Nanobody design against a muconolactone isomerase domain-containing protein

The surface in question is a patch of helices, with a neighbouring loop and parts of strands, on a muconolactone isomerase domain-containing protein from Actinomycetes. It presents a mix of nonpolar, polar and charged groups.

The target sequence is: MPTFMVIATFDPETDLPQMKSVIAEEVAQVKVLQGEGRLTSLHISSARGTVFLGILAEDAAEAQATVQTLPMAKWWAIDVYPTDQPPA

The starting nanobody (VHH), 122 residues long, is: EVQLQASGGGLVQAGGSLRLSCAASGSDFRIIAMAWYRQSPGKERELVAKSLYGRIRYADSVKGRFTISNDAAKNTVDLQMNSLKPEDTAVYYCNAYFLYADPRRFDIEDVWGQGTQVTVSS

Folding the sequences together gives this model.
Amino acid sequence: MPTFMVIATFDPETDLPQMKSVIAEEVAQVKVLQGEGRLTSLHISSARGTVFLGILAEDAAEAQATVQTLPMAKWWAIDVYPTDQPPA
Amino acid sequence: EVQLQASGGGLVQAGGSLRLSCAASGSDFRIIAMAWYRQSPGKERELVAKSLYGRIRYADSVKGRFTISNDAAKNTVDLQMNSLKPEDTAVYYCNAYFLYADPRRFDIEDVWGQGTQVTVSS
Repeated sequence: MPTFMVIATFDPETDLPQMKSVIAEEVAQVKVLQGEGRLTSLHISSARGTVFLGILAEDAAEAQATVQTLPMAKWWAIDVYPTDQPPA
Repeated sequence: EVQLQASGGGLVQAGGSLRLSCAASGSDFRIIAMAWYRQSPGKERELVAKSLYGRIRYADSVKGRFTISNDAAKNTVDLQMNSLKPEDTAVYYCNAYFLYADPRRFDIEDVWGQGTQVTVSS
């Protein structure tokens, strides 16, 4: 199953009180995806408002759908990158 | 504990300028958003300007006249207010959203500074 790198950038119009209100649900969903093995890495650049997610999925559409289960995804511009393992 | 200190208000003639400052202090936190709000008598508190992860937005009523600027080394956000009008008269409040550096704290918190009066005479 291939790994996708998903780059998610916060919309400048993000409603700050609403973003705060969903943090508990966000943390819970992250744990679900990690437990299922679908979220393989998570890095946050708070200085740039950007989240980097490694996603195991069959294709790019599934990778995007997986990220969109996160409550904060409604405020994200999402870019999905298929990745390849380098040759041994 | 994160604390905000707001300063810079006062009385100014229409067409004049003021600079408000908001400084965050505390230990082991990261600011993710800072904002200036204002409240005139009898009105709801309204957003004036915000910086979210360094990306800036202004209310339409102040666009082109007010400028937000950040000093990351000092954890400050300033609001430069130019071409002031009597309708800009209000109590101005700064607000910050932050994360604690402790990895066991996964919550976003916010804090408010004290209000500072800005009065623009005609």

All structures and binding changes here are computed predictions, and none is confirmed by measurement. Residues are numbered sequentially along each chain, not by an antibody scheme. Each step applies one or more script-chosen changes to the template, meaning the best design so far, and is judged against it.

Step 1 is R30T, in CDR1, and the variant is predicted to bind the target about as well as the template. The binder trades a long, positive side chain for a short, neutral one. Neither this variant nor the starting design can be placed reliably on the target, so no contacts can be compared. The starting design remains the template.

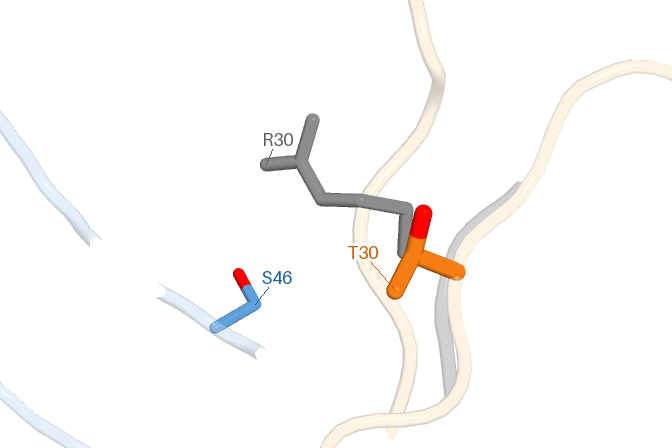
R30T is shown near target Ser46, with the old side chain in gray, the new one in orange and target residues in blue. Here and below, any dashes link polar atoms that lie close in one sampled model; a bond that most other predictions lack is treated as absent in the text.

In step 2, with D110Y in CDR3, affinity for the target will probably decrease. A small acid gives way to a large aromatic ring. Either the lost charge or the added bulk could matter, but the pose is too uncertain to say. The change is dropped.

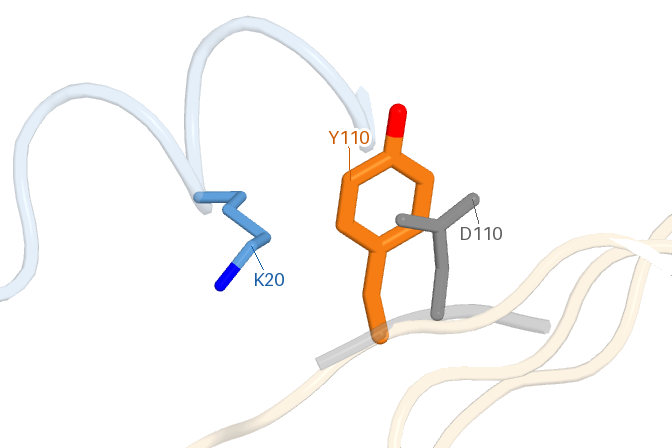
D110Y is shown with target Lys20.

For step 3, A33T+R57F, the model predicts impaired binding. The pair adds a branched polar side chain to CDR1 and replaces a positive charge in CDR2 with a ring. There are no dependable contacts to read, and neither change can be blamed alone. Both are discarded.

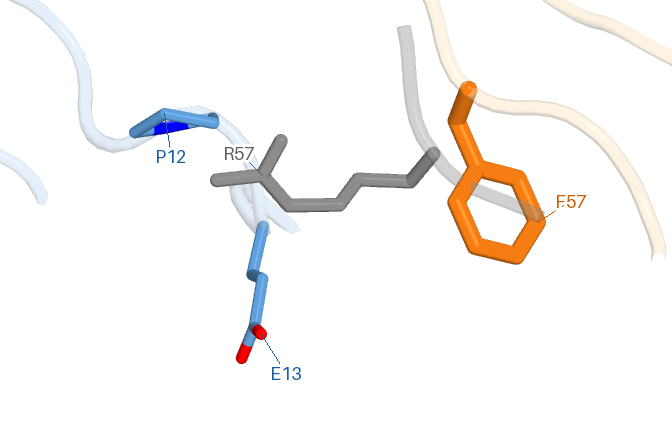
R57F is shown with target Pro12 and Glu13.

Step 4, I108T+E109S, is predicted to give a worse binder than the template. CDR3 loses a hydrophobic side chain and an acid, each to a small residue bearing a hydroxyl. With the complex still unsettled, the cause is unknown, and the template stands.

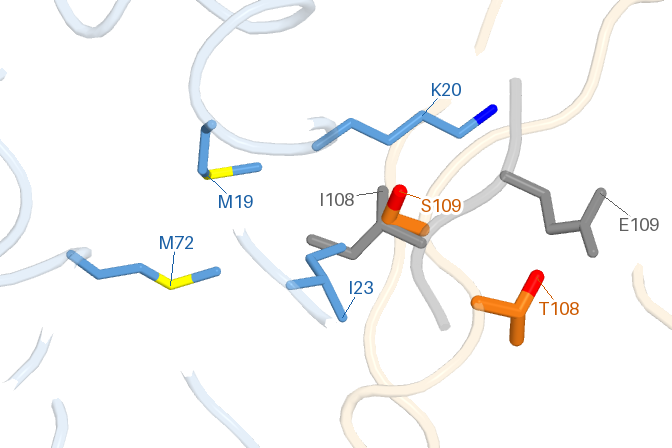
I108T+E109S is shown with target Met19, Lys20, Ile23 and Met72.

With Y53K in step 5, affinity is expected to fall. An aromatic ring in CDR2 becomes a flexible, positive chain. The position may prefer a ring or dislike a charge, though no trustworthy pose supports either reading. The binder keeps Tyr53.

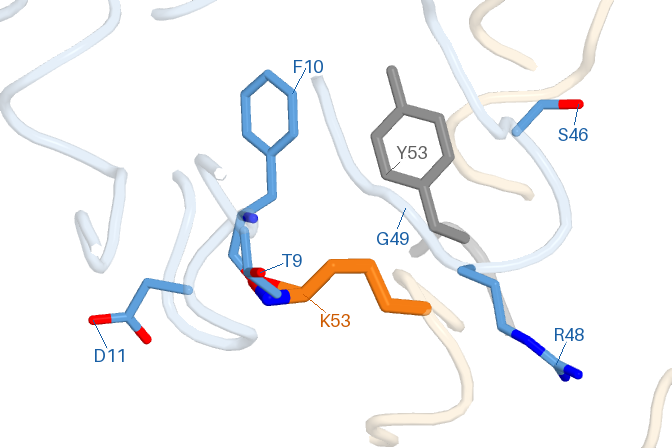
Y53K is shown with target Phe10, Asp11, Ser46, Arg48 and Gly49.

The computed result for step 6, K50T in CDR2, is impaired binding. Threonine removes a positive charge and shortens the side chain, with a branch close to the backbone. The binder's placement remains doubtful, so contacts offer no explanation. The change is not kept.

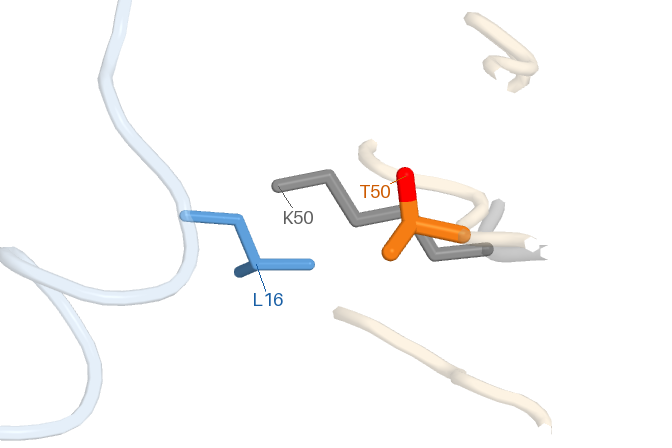
K50T is shown with target Leu16, with the old binder laid onto the new pose.

In step 7, the D110N variant is modelled as a worse binder than the template. Asparagine keeps roughly the shape of aspartate but lacks its charge. Since tyrosine also fares worse here, the negative charge probably matters, although there is no firm pose to show its partner. The binder keeps Asp110.

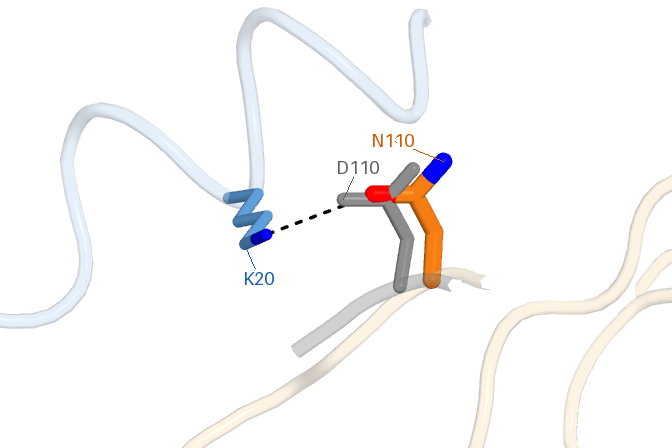
D110N is shown with target Lys20.

With R57K+I108L in step 8, predicted affinity stays about where it is. Both changes are conservative, preserving a positive charge in CDR2 and a hydrophobic side chain in CDR3. The pose is again unresolved, and the two effects could be small or could cancel. Neither change is carried forward.

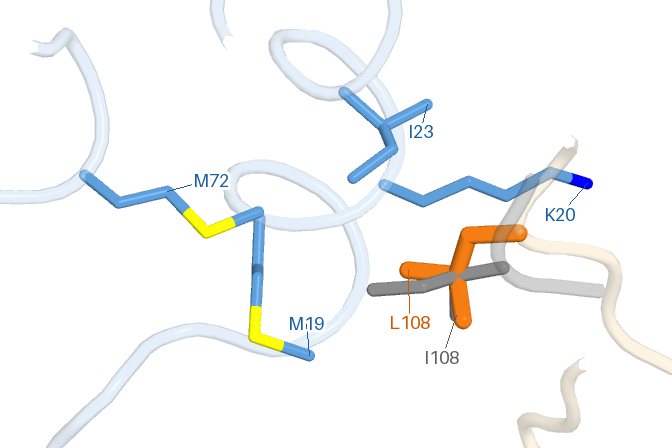
I108L is shown with target Met19, Lys20, Ile23 and Met72.

For step 9, Y53F, the model predicts improved binding. The complex now has a credible pose, in which binder Phe53 rests against target Phe10, Ser46 and Gly49. Only a hydroxyl has gone, which suggests that this spot suits a plain nonpolar ring better than a polar tip or the charge of lysine. Y53F enters the template.

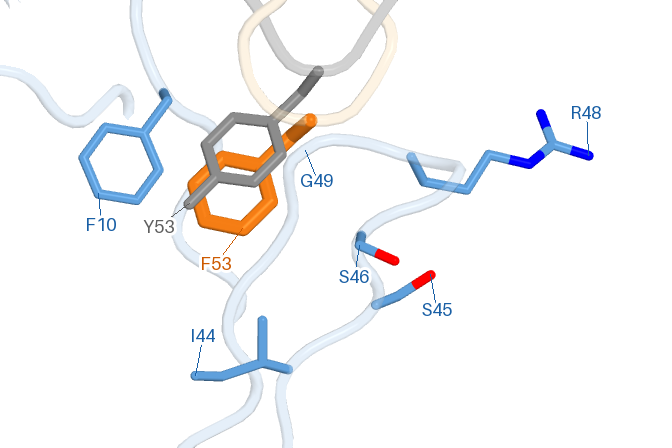
Y53F is shown with target Phe10, Ile44, Ser46, Arg48 and Gly49.

Step 10, F53I+G54V, is predicted to bind less well than the template. Beforehand, binder Phe53 lies against target Phe10, Ser46 and Gly49, while binder Gly54 has no consistent partner. Afterward, the binder cannot be placed with confidence. Isoleucine may be a poor substitute for a flat ring, or valine may restrict a backbone that needs glycine's freedom. Both changes are dropped.

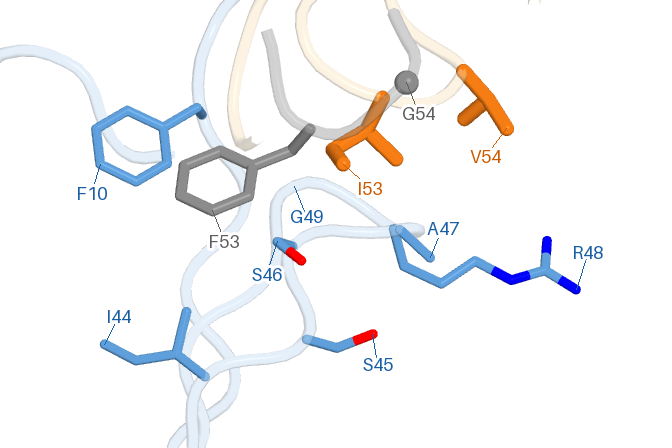
F53I+G54V is shown with target Phe10, Ser46, Ala47, Arg48 and Gly49.

With L52Q in step 11, affinity is expected to increase greatly. Binder Leu52, in CDR2, simply leans on target Thr14 and Leu16. Glutamine keeps the Leu16 contact and hydrogen bonds to the backbone of target Pro12 and Thr14. Nearby, binder Phe53 gains contact with target Leu16 and Met19, and binder Gly54 forms a backbone-to-backbone hydrogen bond with target Ala47. The amide probably satisfies polar groups on the target loop that leucine cannot, helping to seat the rest of CDR2. The variant becomes the template.

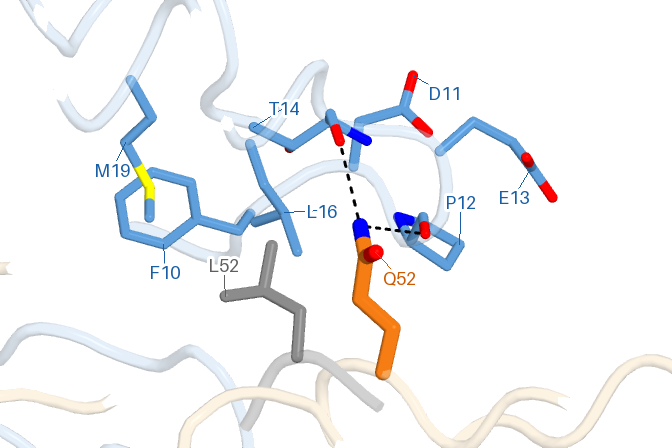
L52Q is shown with target Pro12, Glu13, Thr14, Leu16 and Met19.

The computed result for step 12, I31V+Y97E, is severely impaired binding. Binder position 31 only grazes target Ser46 and Ala47 with either residue. Binder Tyr97, in CDR3, covers target Leu16 and Pro17, whereas glutamate reaches only Leu16. The binder also loses Phe53 packing with target Met19, Phe106 packing with target Ile44, and the Glu109 salt bridge to target Lys20. New contacts from binder Ile32 to target Leu16, and from the binder's Ile108 backbone to target Lys20, do not compensate. An acid on a nonpolar patch is the likelier cause, but the changes are not tested apart. Neither is kept.

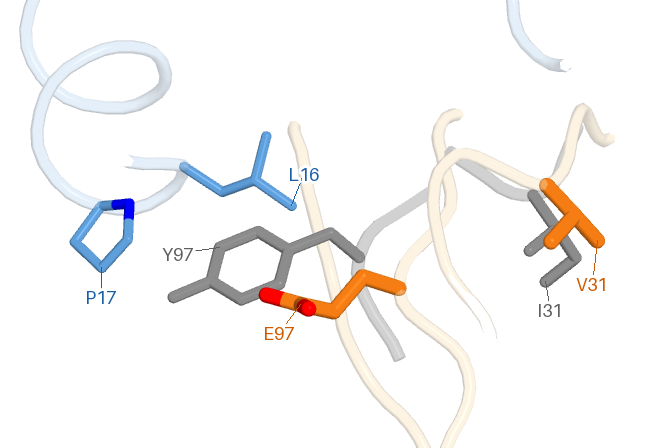
I31V+Y97E is shown with target Leu16 and Pro17.

In step 13, the K50M+A101V variant is predicted to be a better binder than the template. Binder Lys50 has no stable target contact, and Met50 just brushes target Leu16. Binder position 101, in CDR3, makes no lasting contact before or after. Meanwhile, binder Phe53 leaves target Leu16, and binder Arg57 loses its salt bridge to target Glu13, so the contacts do not explain the gain. A long, uncharged side chain may fit position 50 in a way the short threonine does not, but the credit belongs to the pair. Both changes enter the template.

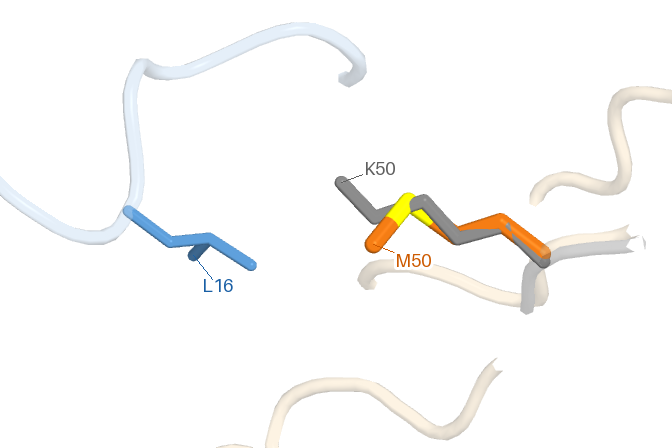
K50M is shown with target Leu16.

With Q52V in step 14, predicted affinity drops sharply. Valine's side chain cannot make the hydrogen bonds that binder Gln52 forms with the backbone of target Pro12 and Thr14. The binder adopts a different pose, with Val52 against target Leu16, Met19 and Lys20. Leucine and valine both fall far short of glutamine, which suggests that those bonds help set the binder's orientation. Gln52 stays.

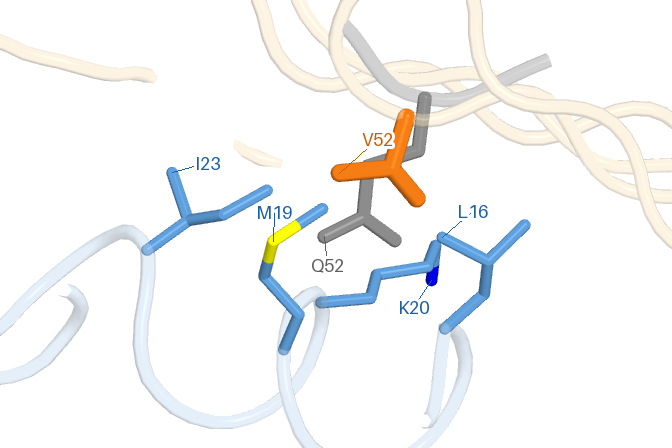
Q52V is shown with target Leu16, Met19, Lys20 and Ile23, with the old binder laid onto the new pose.

For step 15, I108L alone, the model predicts impaired binding. Binder Ile108 lies along target Met19, Lys20 and Ile23. Leucine holds the first two but loses Ile23, while binder Ile32 gains contact with target Met19 and Ser46. The two side chains are the same size, so the position of the branch probably matters on this helical surface. The neutral result in step 8 involves a second change and an uncertain pose. The template keeps Ile108.

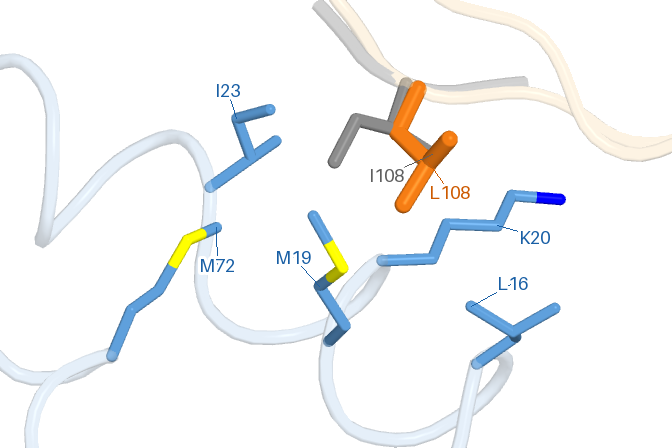
I108L is shown with target Leu16, Met19, Lys20, Ile23 and Met72.

Step 16 repeats R30T, and the variant is predicted to be a far worse binder than the present template. Binder Arg30 only skims target Ser46, whereas threonine sits against Ser46 and Ala47. Binder Ile32 also gains contact with target Ser46, and binder Phe53 with target Leu16. These added contacts do not account for the loss. The same change is about neutral in step 1, so its effect appears to depend on the rest of the design. It is discarded.

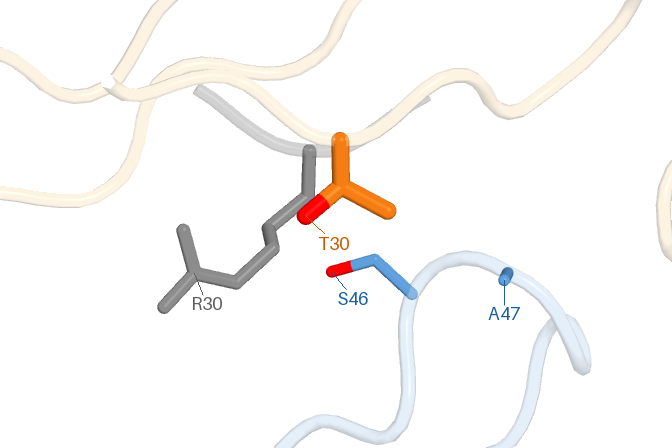
R30T is shown with target Ser46 and Ala47.

With A33Y in step 17, affinity is expected to decrease greatly. Binder Ala33 makes marginal contact with target Leu16, and tyrosine packs against it more fully. However, binder Phe53 loses target Met19 and Arg48. Target Lys20 exchanges its salt bridge with binder Glu109 for one with Asp107 and gains a hydrogen bond to the binder's Ile108 backbone, while binder Arg57 regains its salt bridge to target Glu13. The large ring may push neighbouring loops out of a better arrangement. The binder keeps Ala33.

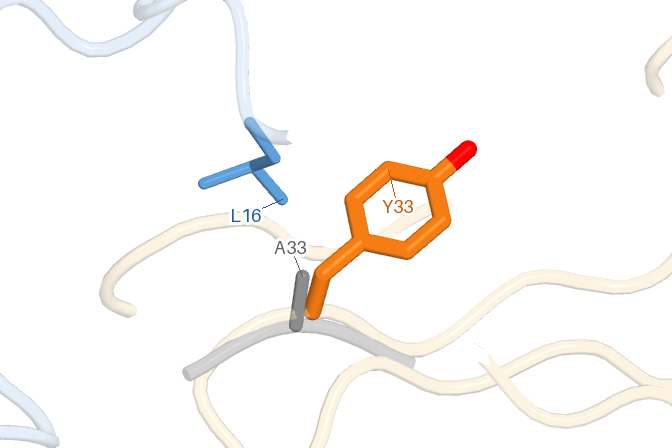
A33Y is shown with target Leu16.

The computed result for step 18, R55V+I108L, is impaired binding. Binder position 55, in CDR2, contacts target Pro12 as either arginine or valine. Binder Leu108 gives up target Met19 and Ile23 for Leu16, staying on Lys20 and adding a backbone hydrogen bond to it. Binder Phe53 shifts from target Met19 to Leu16, and binder Ile32 picks up target Ser46. The binder loses both the Gly54 hydrogen bond to target Ala47 and the Asp110 salt bridge to target Lys20. Since I108L is unfavorable alone, it may be enough to explain the result, leaving the effect of R55V unknown. Neither change is kept.

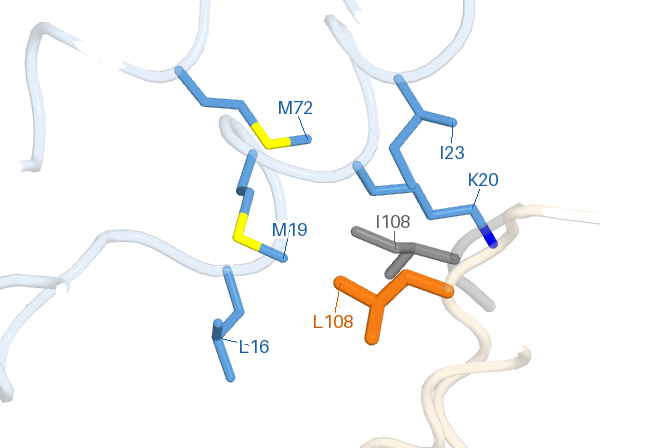
I108L is shown with target Leu16, Met19, Lys20, Ile23 and Met72.

The best design overall is the template from step 13, carrying K50M+L52Q+Y53F+A101V. It is predicted to bind far better than the starting design, and its interface is modelled with confidence.

Its sequence is: EVQLQASGGGLVQAGGSLRLSCAASGSDFRIIAMAWYRQSPGKERELVAMSQFGRIRYADSVKGRFTISNDAAKNTVDLQMNSLKPEDTAVYYCNAYFLYVDPRRFDIEDVWGQGTQVTVSS

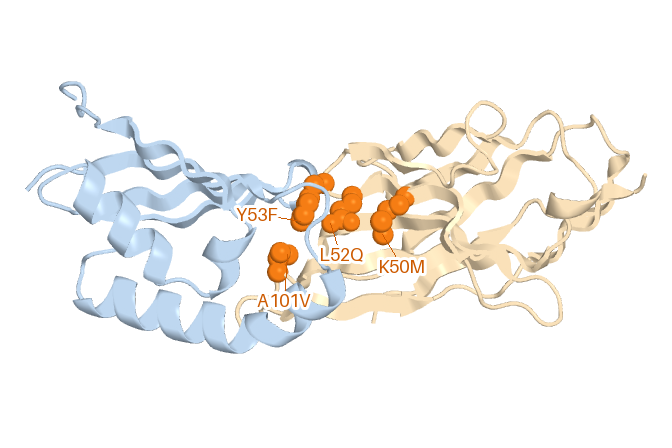
The whole final complex is shown with the target in pale blue, the binder in pale orange and the side chains that differ from the start as orange spheres.

The predictions favor a binder whose CDR2 combines hydrogen bonds to the target backbone with nonpolar packing. Position 52 does best with glutamine, which bonds to target Pro12 and Thr14, and position 53 with phenylalanine, set against target Phe10, Met19, Arg48 and Gly49. Binder Gly54 pairs with the backbone of target Ala47. Binder Arg55 rests on target Pro12, and binder Arg57 hydrogen bonds to that residue's backbone. Binder Met50 and Val101 are favored together, for reasons that remain unclear.

In CDR3, the predictions favor aromatic and hydrophobic side chains beside a pair of acids. Binder Tyr97 covers target Leu16 and Pro17, binder Phe106 meets target Ile23, Val27 and Ile44, and binder Ile108 fits along target Met19, Lys20 and Ile23. Binder Glu109 and Asp110 form salt bridges with target Lys20.

On the binder, the predictions disfavor leucine or valine at 52, a hydroxyl or positive charge at 53, a bulky ring at 33, threonine at 50 and loss of the acid at 110. Once the pose is established, they also disfavor leucine at 108, threonine at 30 and, less certainly, an acid at 97. Extra packing from CDR1 brings no predicted benefit in these steps, so the modelled results favor preserving the CDR2 and CDR3 contacts already in place.